The target is the acyl carrier protein from Gordonia.

Target sequence: MEINKSDIRGILDKYGKLTVAAEEVSDDTDLFTVGLTSHATVNVMLGLEDLYDVEFPEEILKKSTFSSVNSLASALSTLVAAGV

Starting antibody Fv, with VH and VL each numbered sequentially: VH: QVQLQQSDAELVKPGASVKISCKASGYTGPLRSVHWVKQKPEQGLEWIGYINPRAGETKYNEKFKGKATLTADKSSSTAYMQLNSLTSEDSAVYFCKMTASSYWGQGTTLTVSS VL: DIVMTQSQKFMSTSLGNRVSVTCKASQNILSALAWFQQKPGQSPKTLIYSASNRYSGVPDRFTGSGSGTDFTLTINNVQSEDLAEYFCQQVYDDTRTFGGGTKLEIK

Predicted structure:
């Protein structure tokens, strides 16, 4: 199963409170520089957990995991594969 | 493979409370978030809420706030749902489902009868 | 609440055929949709999450597709054990609404 970055961007638009639309953000742009806060990060995490039916383990609940669309996609890909 | 075992069927009078359990087994790891769902034959399925045992965080469908209370015991890998002030409208089958698992609990039938 | 509509309440088919169960959301829910199977007298089983991702142990003849508002569960090569009711559920917001269900009968 592939991680759809369009869905990640949709969740970022819903919960991330970014200063720009998530479609305007490149896959590697640091999300914290475009408005992602610690509080919004929690809500983004929960939205992604619901969408993919996964739970982020404590080991990867760190700033680097949420720093870009690419880092989110990589983390989700790993969690989905482990659930297989 | 994860298995969820729920407590036995309950027959109770209006105004009572019940506590339904959902015990997880068959996997290695901490208890994940547990969701609860109500099913009535003619009213379909309704999501009640979840509990995340890691932080003790709960979230409820607004319809069930004050009706349902969700708790968990990490040491026994068991989630609980307490239903209060029971009426005939609470008669239903209640299911639990753990995050990242395809299998639901077997269901607990609650009958509220005067 | 986000309304999830399964317009076909009942479907009948023959062994080996292909059937499609549809689910429509009242607003864009991205791919935040799950499909469940409930056989008569049994508890539900999740088949699909994130619209198209199969759980381990779910036969590959079950496929999910769609995003946004229109979603489809397709069952290829229908088997006798596929006699069940099929539900969609949006997991986009905290109401987490279910569709009304589609009962599949095998002739």
């Amino acid at each position: 199963m592939e991680i759809n970055k369009s869905d990640i961007r949709g969740i970022l638009d819903k919960y991330g409170k970014l200063t720009v639309a998530a479609e305007e953000v490149s896959d590697d742009t640091d999300l914290f520089t475009v408005g992602l806060t610690s509080h919004a990060t929690v809500n983004v995490m929960l939205g992604l957990e619901d969408l993919y039916d996964v739970e982020f383990p404590e080991e990867i609940l760190k700033k680097s995991t949420f720093s870009s669309v690419n880092s989110l996609a990589s983390a989700l890909s790993t969690l989905v594969a482990a659930g297989v | 493979q994860v298995q969820l075992q729920q407590s036995d069927a309950e027959l109770v009078k209006p105004g009572a409370s019940v506590k339904i359990s959902c015990k997880a087994s068959g996997y290695t790891g901490p208890l994940r978030s547990v969701h609860w769902v109500k099913q009535k034959p003619e009213q379909g399925l309704e999501w009640i809420g979840y509990i995340n045992p890691r932080a003790g965080e709960t979230k409820y469908n607004e319809k069930f706030k004050g009706k349902a209370t969700l708790t968990a015991d990490k040491s026994s890998s068991t989630a609980y749902m307490q239903l209060n002030s029971l009426t005939s409208e609470d008669s239903a089958v209640y299911f639990c489902k753990m995050t990242a698992s395809s299998y639901w609990g077997q269901g607990t039938t609650l009958t509220v009868s005067s | 609440d986000i309304v999830m509509t399964q317009s076909q309440k009942f479907m009948s088919t023959s062994l080996g055929n292909r059937v499609s169960v549809t689910c429509k959301a009242s607003q864009n829910i991205l791919s935040a949709l799950a499909w469940f199977q409930q056989k008569p007298g049994q508890s539900p089983k999740t088949l699909i999450y994130s619209a198209s991702n199969r759980y381990s142990g779910v036969p590959d003849r079950f496929t999910g597709s769609g995003s946004g508002t229109d979603f489809t569960l397709t069952i290829n090569n229908v088997q006798s054990e596929d006699l069940a009711e099929y539900f969609c559920q949006q997991v986009y917001d905290d109401t987490r609404t279910f569709g009304g269900g589609t009962k599949l009968e095998i002739k």

All structures and changes in binding described here are a computer model's predictions, not measurements.

Q: VL Ala32, in CDR-L1, rests against target Leu51. What does p.Ala32Lys do?

A: It is far inferior by the score, and the model cannot place the antibody with confidence. A long, charged side chain probably does not fit where a methyl group meets a leucine.

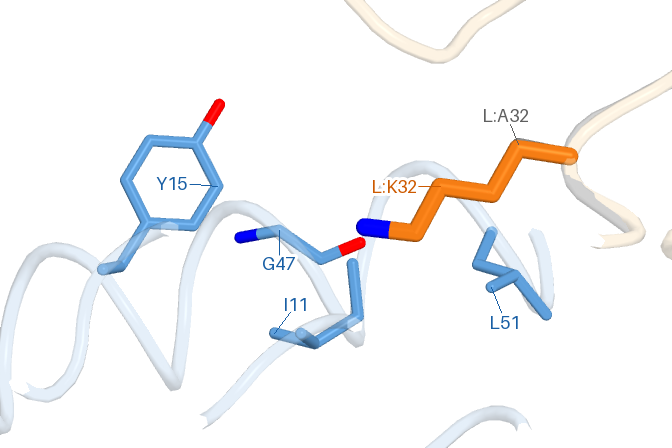
VL p.Ala32Lys near target Ile11, Tyr15 and Leu51, with the old side chain gray, the new one orange and target residues blue. Only one of the repeated predictions is pictured each time, with dashes for its possible hydrogen bonds; the discussion ignores those that don't recur across predictions.

Q: In CDR-L3, VL Arg96 forms a salt bridge with target Asp50. How does p.Arg96Tyr compare?

A: The score is about level, so the parent stays. Tyrosine hydrogen-bonds to that aspartate and lies against it, and VL Val91 joins in. Together these may offset the lost charge pair.

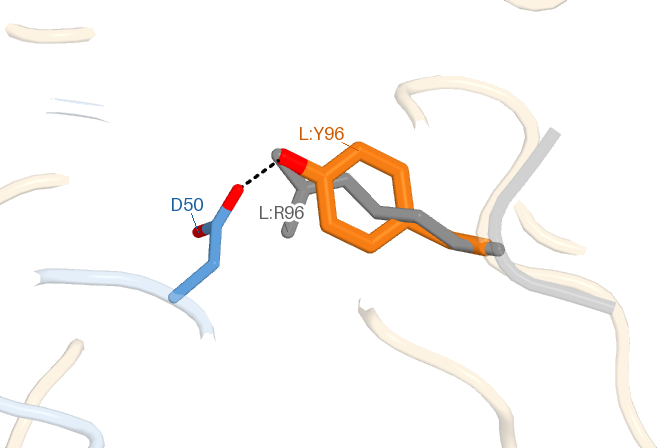
VL p.Arg96Tyr beside target Asp50.

Q: VH Lys97, in CDR-H3, pairs with the charge of target Asp53. What follows from p.Lys97His?

A: The variant scores as far inferior. Histidine makes no lasting target contact, and VH Ala100 loses its backbone-to-backbone hydrogen bond with Asp53. Shorter and mostly neutral, histidine seems unable to anchor the loop.

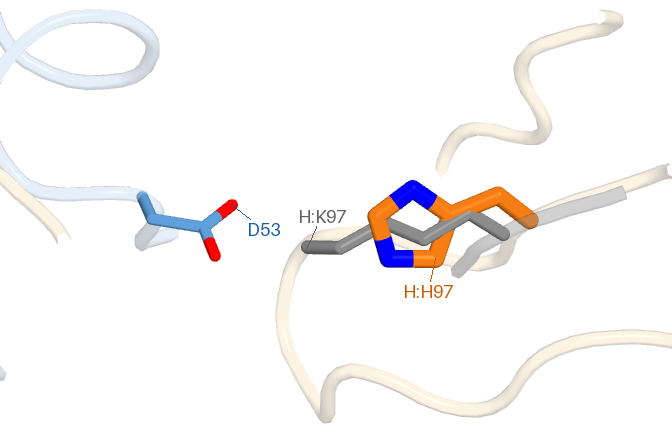
VH p.Lys97His with target Asp53.

Q: VL Ser50, in CDR-L2, sits against target Leu51 and Tyr52. How does p.Ser50Asp fare?

A: By the score it is far inferior, with no reliable binding arrangement. Burying a carboxylate against hydrophobic residues on an already acidic target is likely costly.

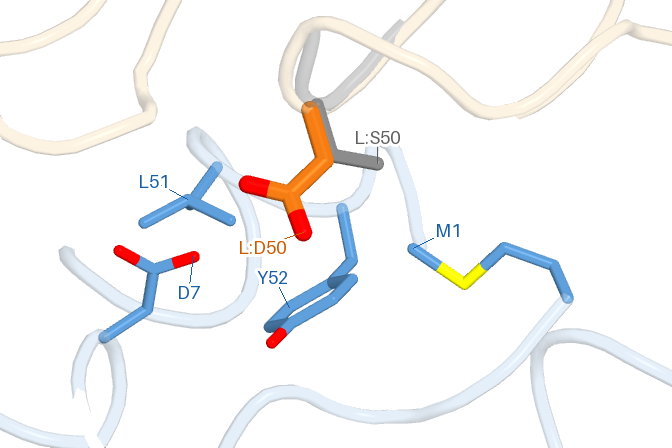
VL p.Ser50Asp near target Leu51 and Tyr52.

Q: VH Thr99, in CDR-H3, lies along target Asp53, Val54 and Glu55, while framework VL Tyr49 meets target Tyr52. What comes of VH p.Thr99Ala/VL p.Tyr49Ile?

A: The pair is far inferior by the score. Ala99 only grazes Asp53. Ile49 touches target Met1, Tyr52 and Asp53, but VL Ala32 and Ser50 stop packing against target Leu51. Poorer packing may be responsible, though neither substitution can be singled out.

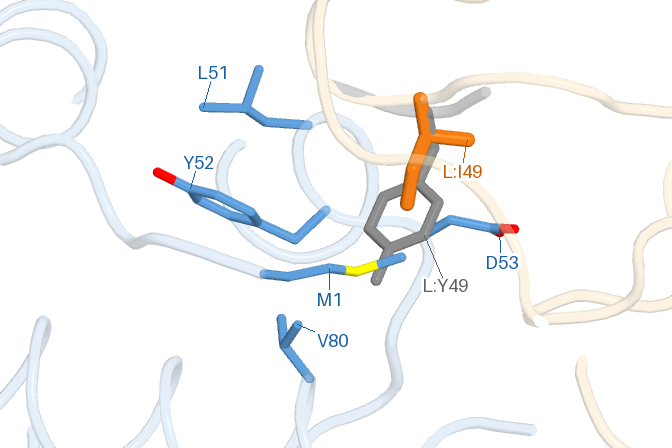
VL p.Tyr49Ile near target Met1, Tyr52 and Asp53.

Q: VH Glu57, in CDR-H2, brushes target Leu46, and VL Leu30, in CDR-L1, covers target Gly10 and Ile11. What about VH p.Glu57Lys/VL p.Leu30Met?

A: The score rates this step inferior. Lys57 hydrogen-bonds to target Asn43 and leans on Leu46, while Met30 keeps leucine's partners. However, VL Ser31 loses its backbone hydrogen bond to target Asp7, and VL Ala32 leaves target Leu51. A disturbed CDR-L1 may outweigh the gains, and either substitution could be responsible.

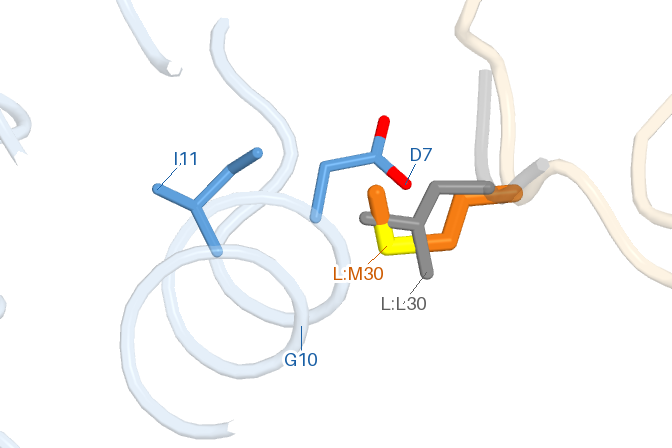
VL p.Leu30Met beside target Asp7, Gly10 and Ile11.

Q: With VL Leu30 against target Gly10 and Ile11, what does p.Leu30Tyr do alone?

A: It comes out far inferior by the score, and the complex becomes uncertain. A rigid aromatic ring may be too bulky for this patch of helix.

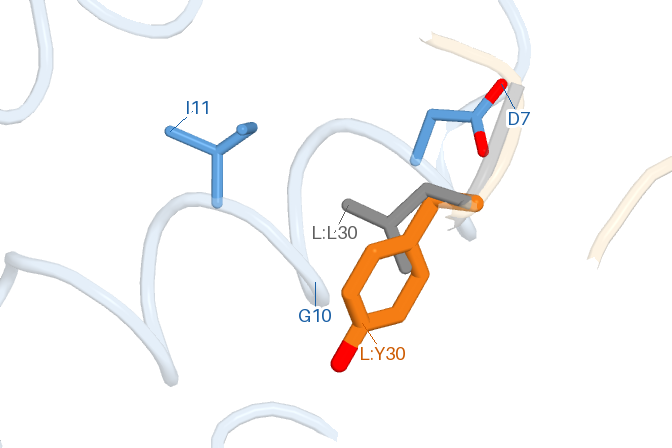
VL p.Leu30Tyr near target Asp7, Gly10 and Ile11.

Q: VL Ser31, in CDR-L1, hydrogen-bonds to target Asp7 through both backbone and side chain. What is the effect of p.Ser31Tyr?

A: The score marks it far inferior, and no dependable pose emerges. Tyrosine keeps a hydroxyl but probably holds it too far out to reproduce serine's close grip.

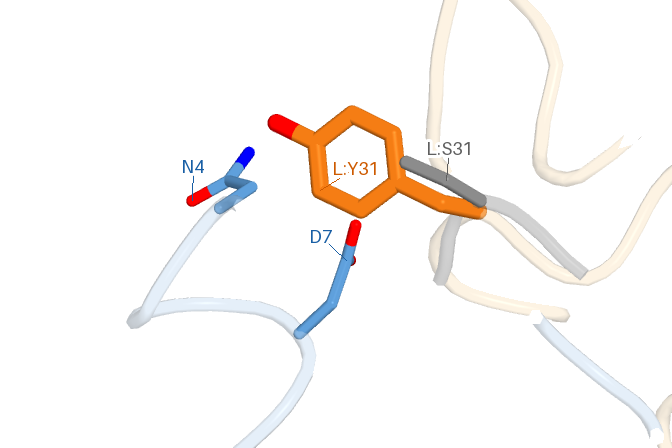
VL p.Ser31Tyr near target Asn4 and Asp7.

Q: VL Tyr92, in CDR-L3, lies against target Lys14 and hydrogen-bonds to it through its backbone. How does p.Tyr92Ala compare?

A: Alanine is far inferior by the score, leaving the docking unresolved. It could still offer the backbone bond, so the ring's packing against the lysine probably matters.

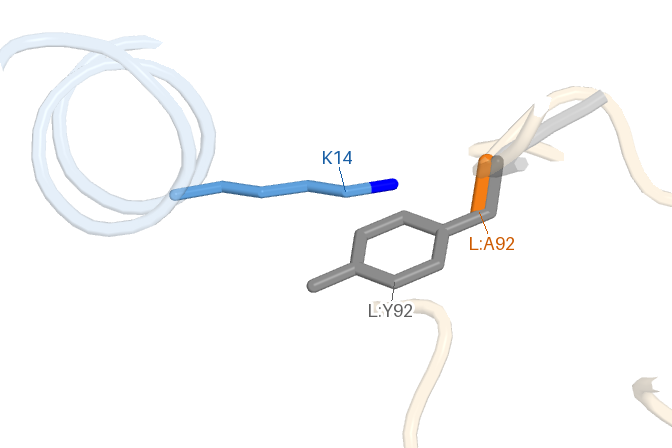
VL p.Tyr92Ala with target Lys14.

Q: VH Tyr50, in CDR-H2, just reaches target Leu46, and VL Leu30 contacts target Gly10 and Ile11. What happens with VH p.Tyr50Trp/VL p.Leu30Trp?

A: This variant scores as far inferior and has no trustworthy pose. Crowding at VL position 30 would fit the tyrosine result there, but the two effects cannot be separated.

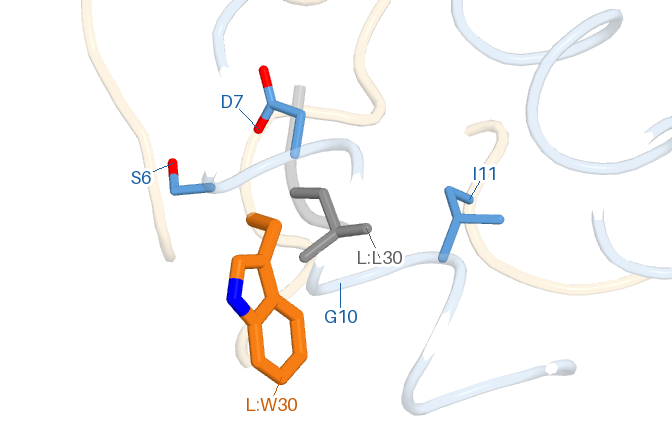
VL p.Leu30Trp near target Asp7, Gly10 and Ile11.

Q: VH Thr99 runs along target Asp53 to Glu55, whereas VL Thr95, in CDR-L3, has no stable target contact. How does VH p.Thr99Arg/VL p.Thr95Pro fare?

A: It is superior by the score, and both substitutions pass into the new parent. Arg99 keeps threonine's contacts and adds salt bridges to target Glu49 and Asp50. Pro95 stays off the target, though nearby VL Asp93 now pairs with target Lys14. Arginine plausibly suits the acidic patch and proline may shape its loop, but their shares are unknown.

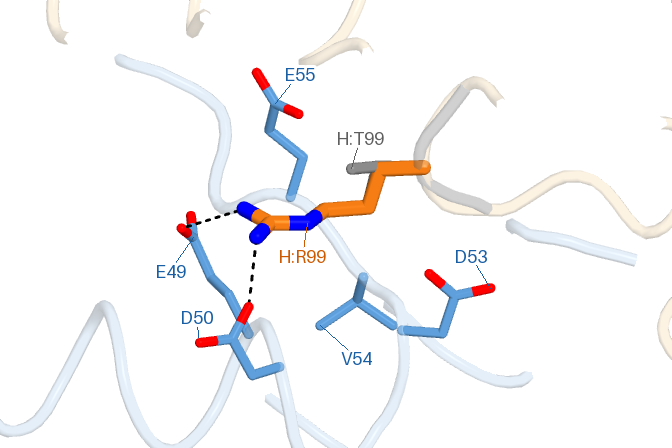
VH p.Thr99Arg among target Glu49, Asp50, Asp53, Val54 and Glu55.

Q: VH Arg99 bridges target Glu49 and Asp50 and lies along Asp53 to Glu55. What does p.Arg99Ile do?

A: The result is far inferior by the score. Isoleucine touches only Asp53 and Val54, both its predecessor's salt bridges vanish, and VH Ser33 and Ala100 each lose a hydrogen bond. Since VL Pro95 is unchanged, this suggests that arginine's reach and charge matter in this parent.

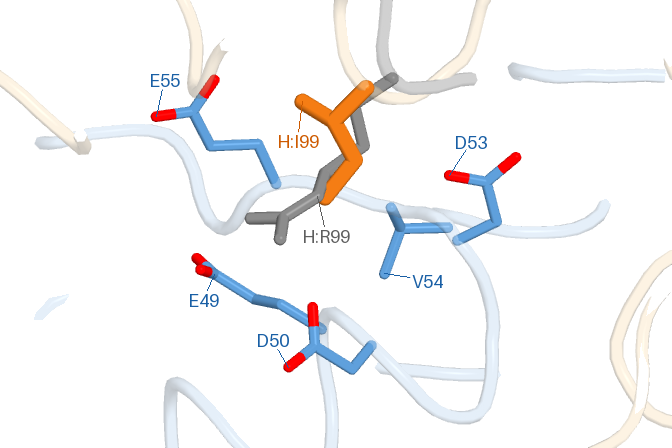
VH p.Arg99Ile among target Glu49, Asp50, Asp53, Val54 and Glu55.

Q: VL Leu30 still covers target Gly10 and Ile11. What comes of p.Leu30Glu?

A: The score puts it far inferior to the parent, and the model finds no convincing fit. Glutamate brings charge to a nonpolar contact and may also be repelled by target Asp7.

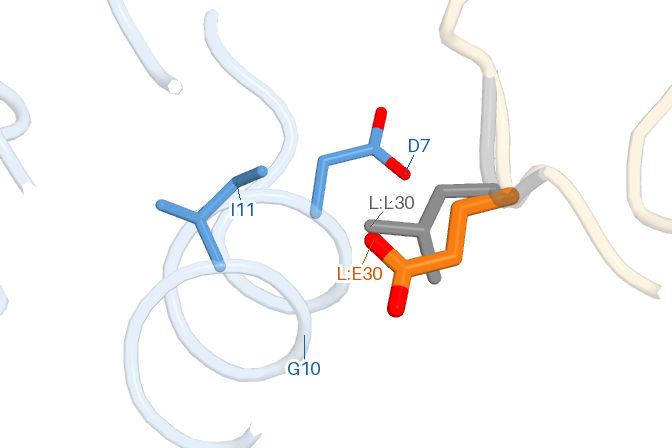
VL p.Leu30Glu near target Asp7, Gly10 and Ile11.

Q: VH Ser101, in CDR-H3, makes only slight contact with target Asp53. How does p.Ser101Ile compare?

A: It scores as inferior. Isoleucine is just as peripheral, but VH Ala100 and VL Tyr55 each lose a hydrogen bond to Asp53. The branched side chain may distort the arrangement around that aspartate.

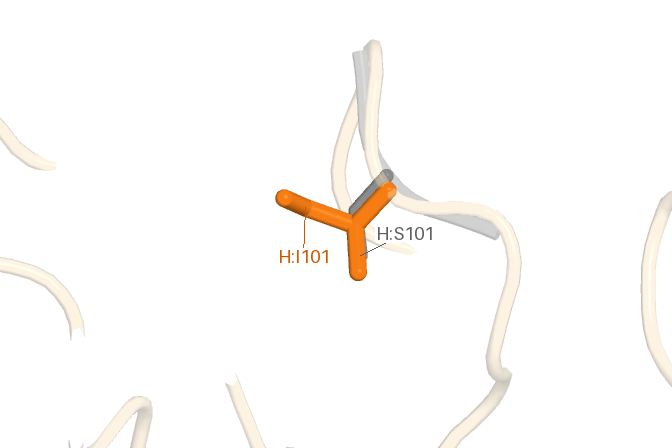
Close-up of VH p.Ser101Ile.

Q: What follows when p.Leu30Thr replaces the VL leucine against target Gly10 and Ile11?

A: Threonine is far inferior by the score, with the binding mode left in doubt. It is probably too short and polar. Alongside the other variants here, this suggests a need for leucine's particular size and nonpolar shape.

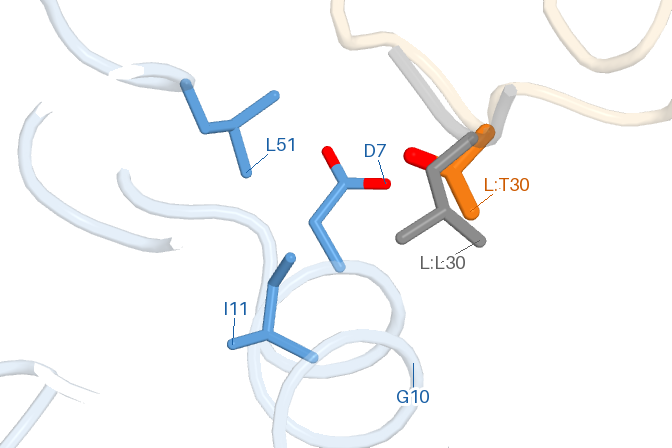
VL p.Leu30Thr near target Gly10, Ile11 and Leu51.

Q: Framework VL Tyr49 now contacts target Tyr52, Asp53 and Val80. What is the effect of p.Tyr49Arg?

A: The score finds it superior, making it the new parent. Arginine still lies against Tyr52 and Asp53 and adds hydrogen bonds to the backbones of Asp53 and Val80. VL Leu30 also reaches target Leu51. Arginine's long stem likely preserves packing while its tip satisfies backbone carbonyls.

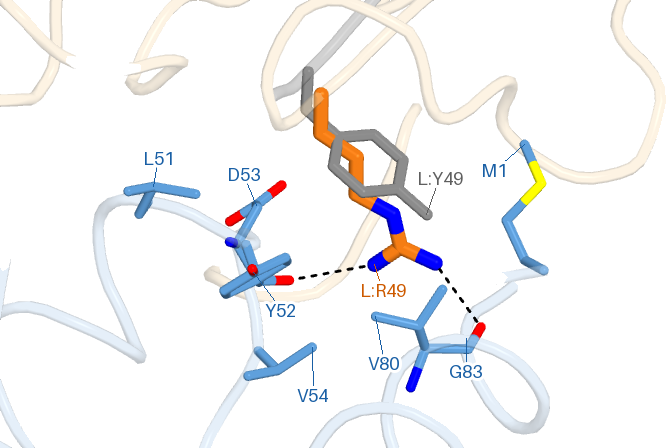
VL p.Tyr49Arg near target Tyr52, Asp53 and Val80.

Q: VH Ser102, in CDR-H3, has no persistent target contact. How does p.Ser102Gly fare?

A: By the score little changes, and the parent is kept. Glycine also stays clear of the target. VH Arg99 trades its salt bridge with target Glu49 for one with Glu55 and a hydrogen bond to the Glu49 backbone, apparently an even exchange.

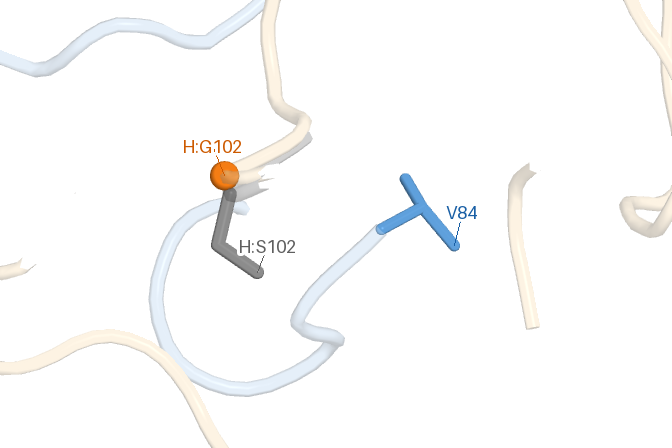
VH p.Ser102Gly with target Val84.

Q: VL Arg96 remains salt-bridged to target Asp50. What does p.Arg96Lys do?

A: Lysine proves superior by the score and is carried forward. It keeps the salt bridge and also packs against Asp50, although VL Asp94 now comes near that like charge. The slimmer side chain may fit better, but the contacts do not fully explain the gain, since tyrosine also packed here without benefit.

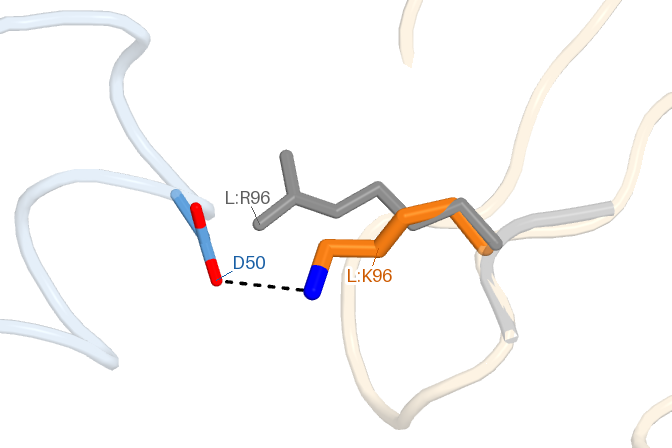
VL p.Arg96Lys beside target Asp50.

The best design carries VH p.Thr99Arg and VL p.Tyr49Arg/p.Thr95Pro/p.Arg96Lys. It is far superior to the start by the score, and its interface is predicted with confidence.

Final sequence: VH: QVQLQQSDAELVKPGASVKISCKASGYTGPLRSVHWVKQKPEQGLEWIGYINPRAGETKYNEKFKGKATLTADKSSSTAYMQLNSLTSEDSAVYFCKMRASSYWGQGTTLTVSS VL: DIVMTQSQKFMSTSLGNRVSVTCKASQNILSALAWFQQKPGQSPKTLIRSASNRYSGVPDRFTGSGSGTDFTLTINNVQSEDLAEYFCQQVYDDPKTFGGGTKLEIK

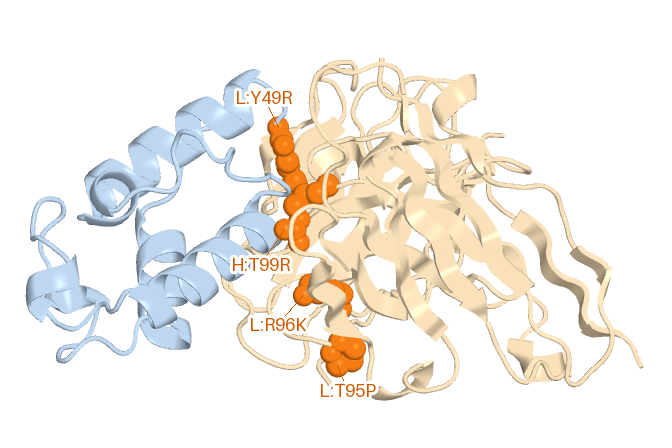
The whole final complex, with the target pale blue, the binder pale orange and side chains that differ from the start as orange spheres.

The predictions favor long, positive side chains facing the target's acidic stretch from Glu49 to Glu55. VH Lys97 pairs with Asp53, VH Arg99 with Glu49 and Asp50, VH Arg54 with Glu55, and VL Lys96 with Asp50. VL Arg49 adds hydrogen bonds to the target backbone, while VH Ala100 and VL Tyr55 help hold Asp53.

Around the target's first helix and Leu51, they favor a close fit. That means leucine at VL 30 against Gly10 and Ile11, serine at VL 31 for Asp7, small uncharged residues at VL 32 and 50 against Leu51, and tyrosine at VL 92 along Lys14.

They disfavor charge at VL 30, 32 or 50, aromatic bulk at VL 30 or 31, and shorter side chains at VL 30 or 92. They also weigh against giving up the positive charges at VH 97 and 99, or placing a branched residue at VH 101, where it appears to unsettle the bonds to target Asp53.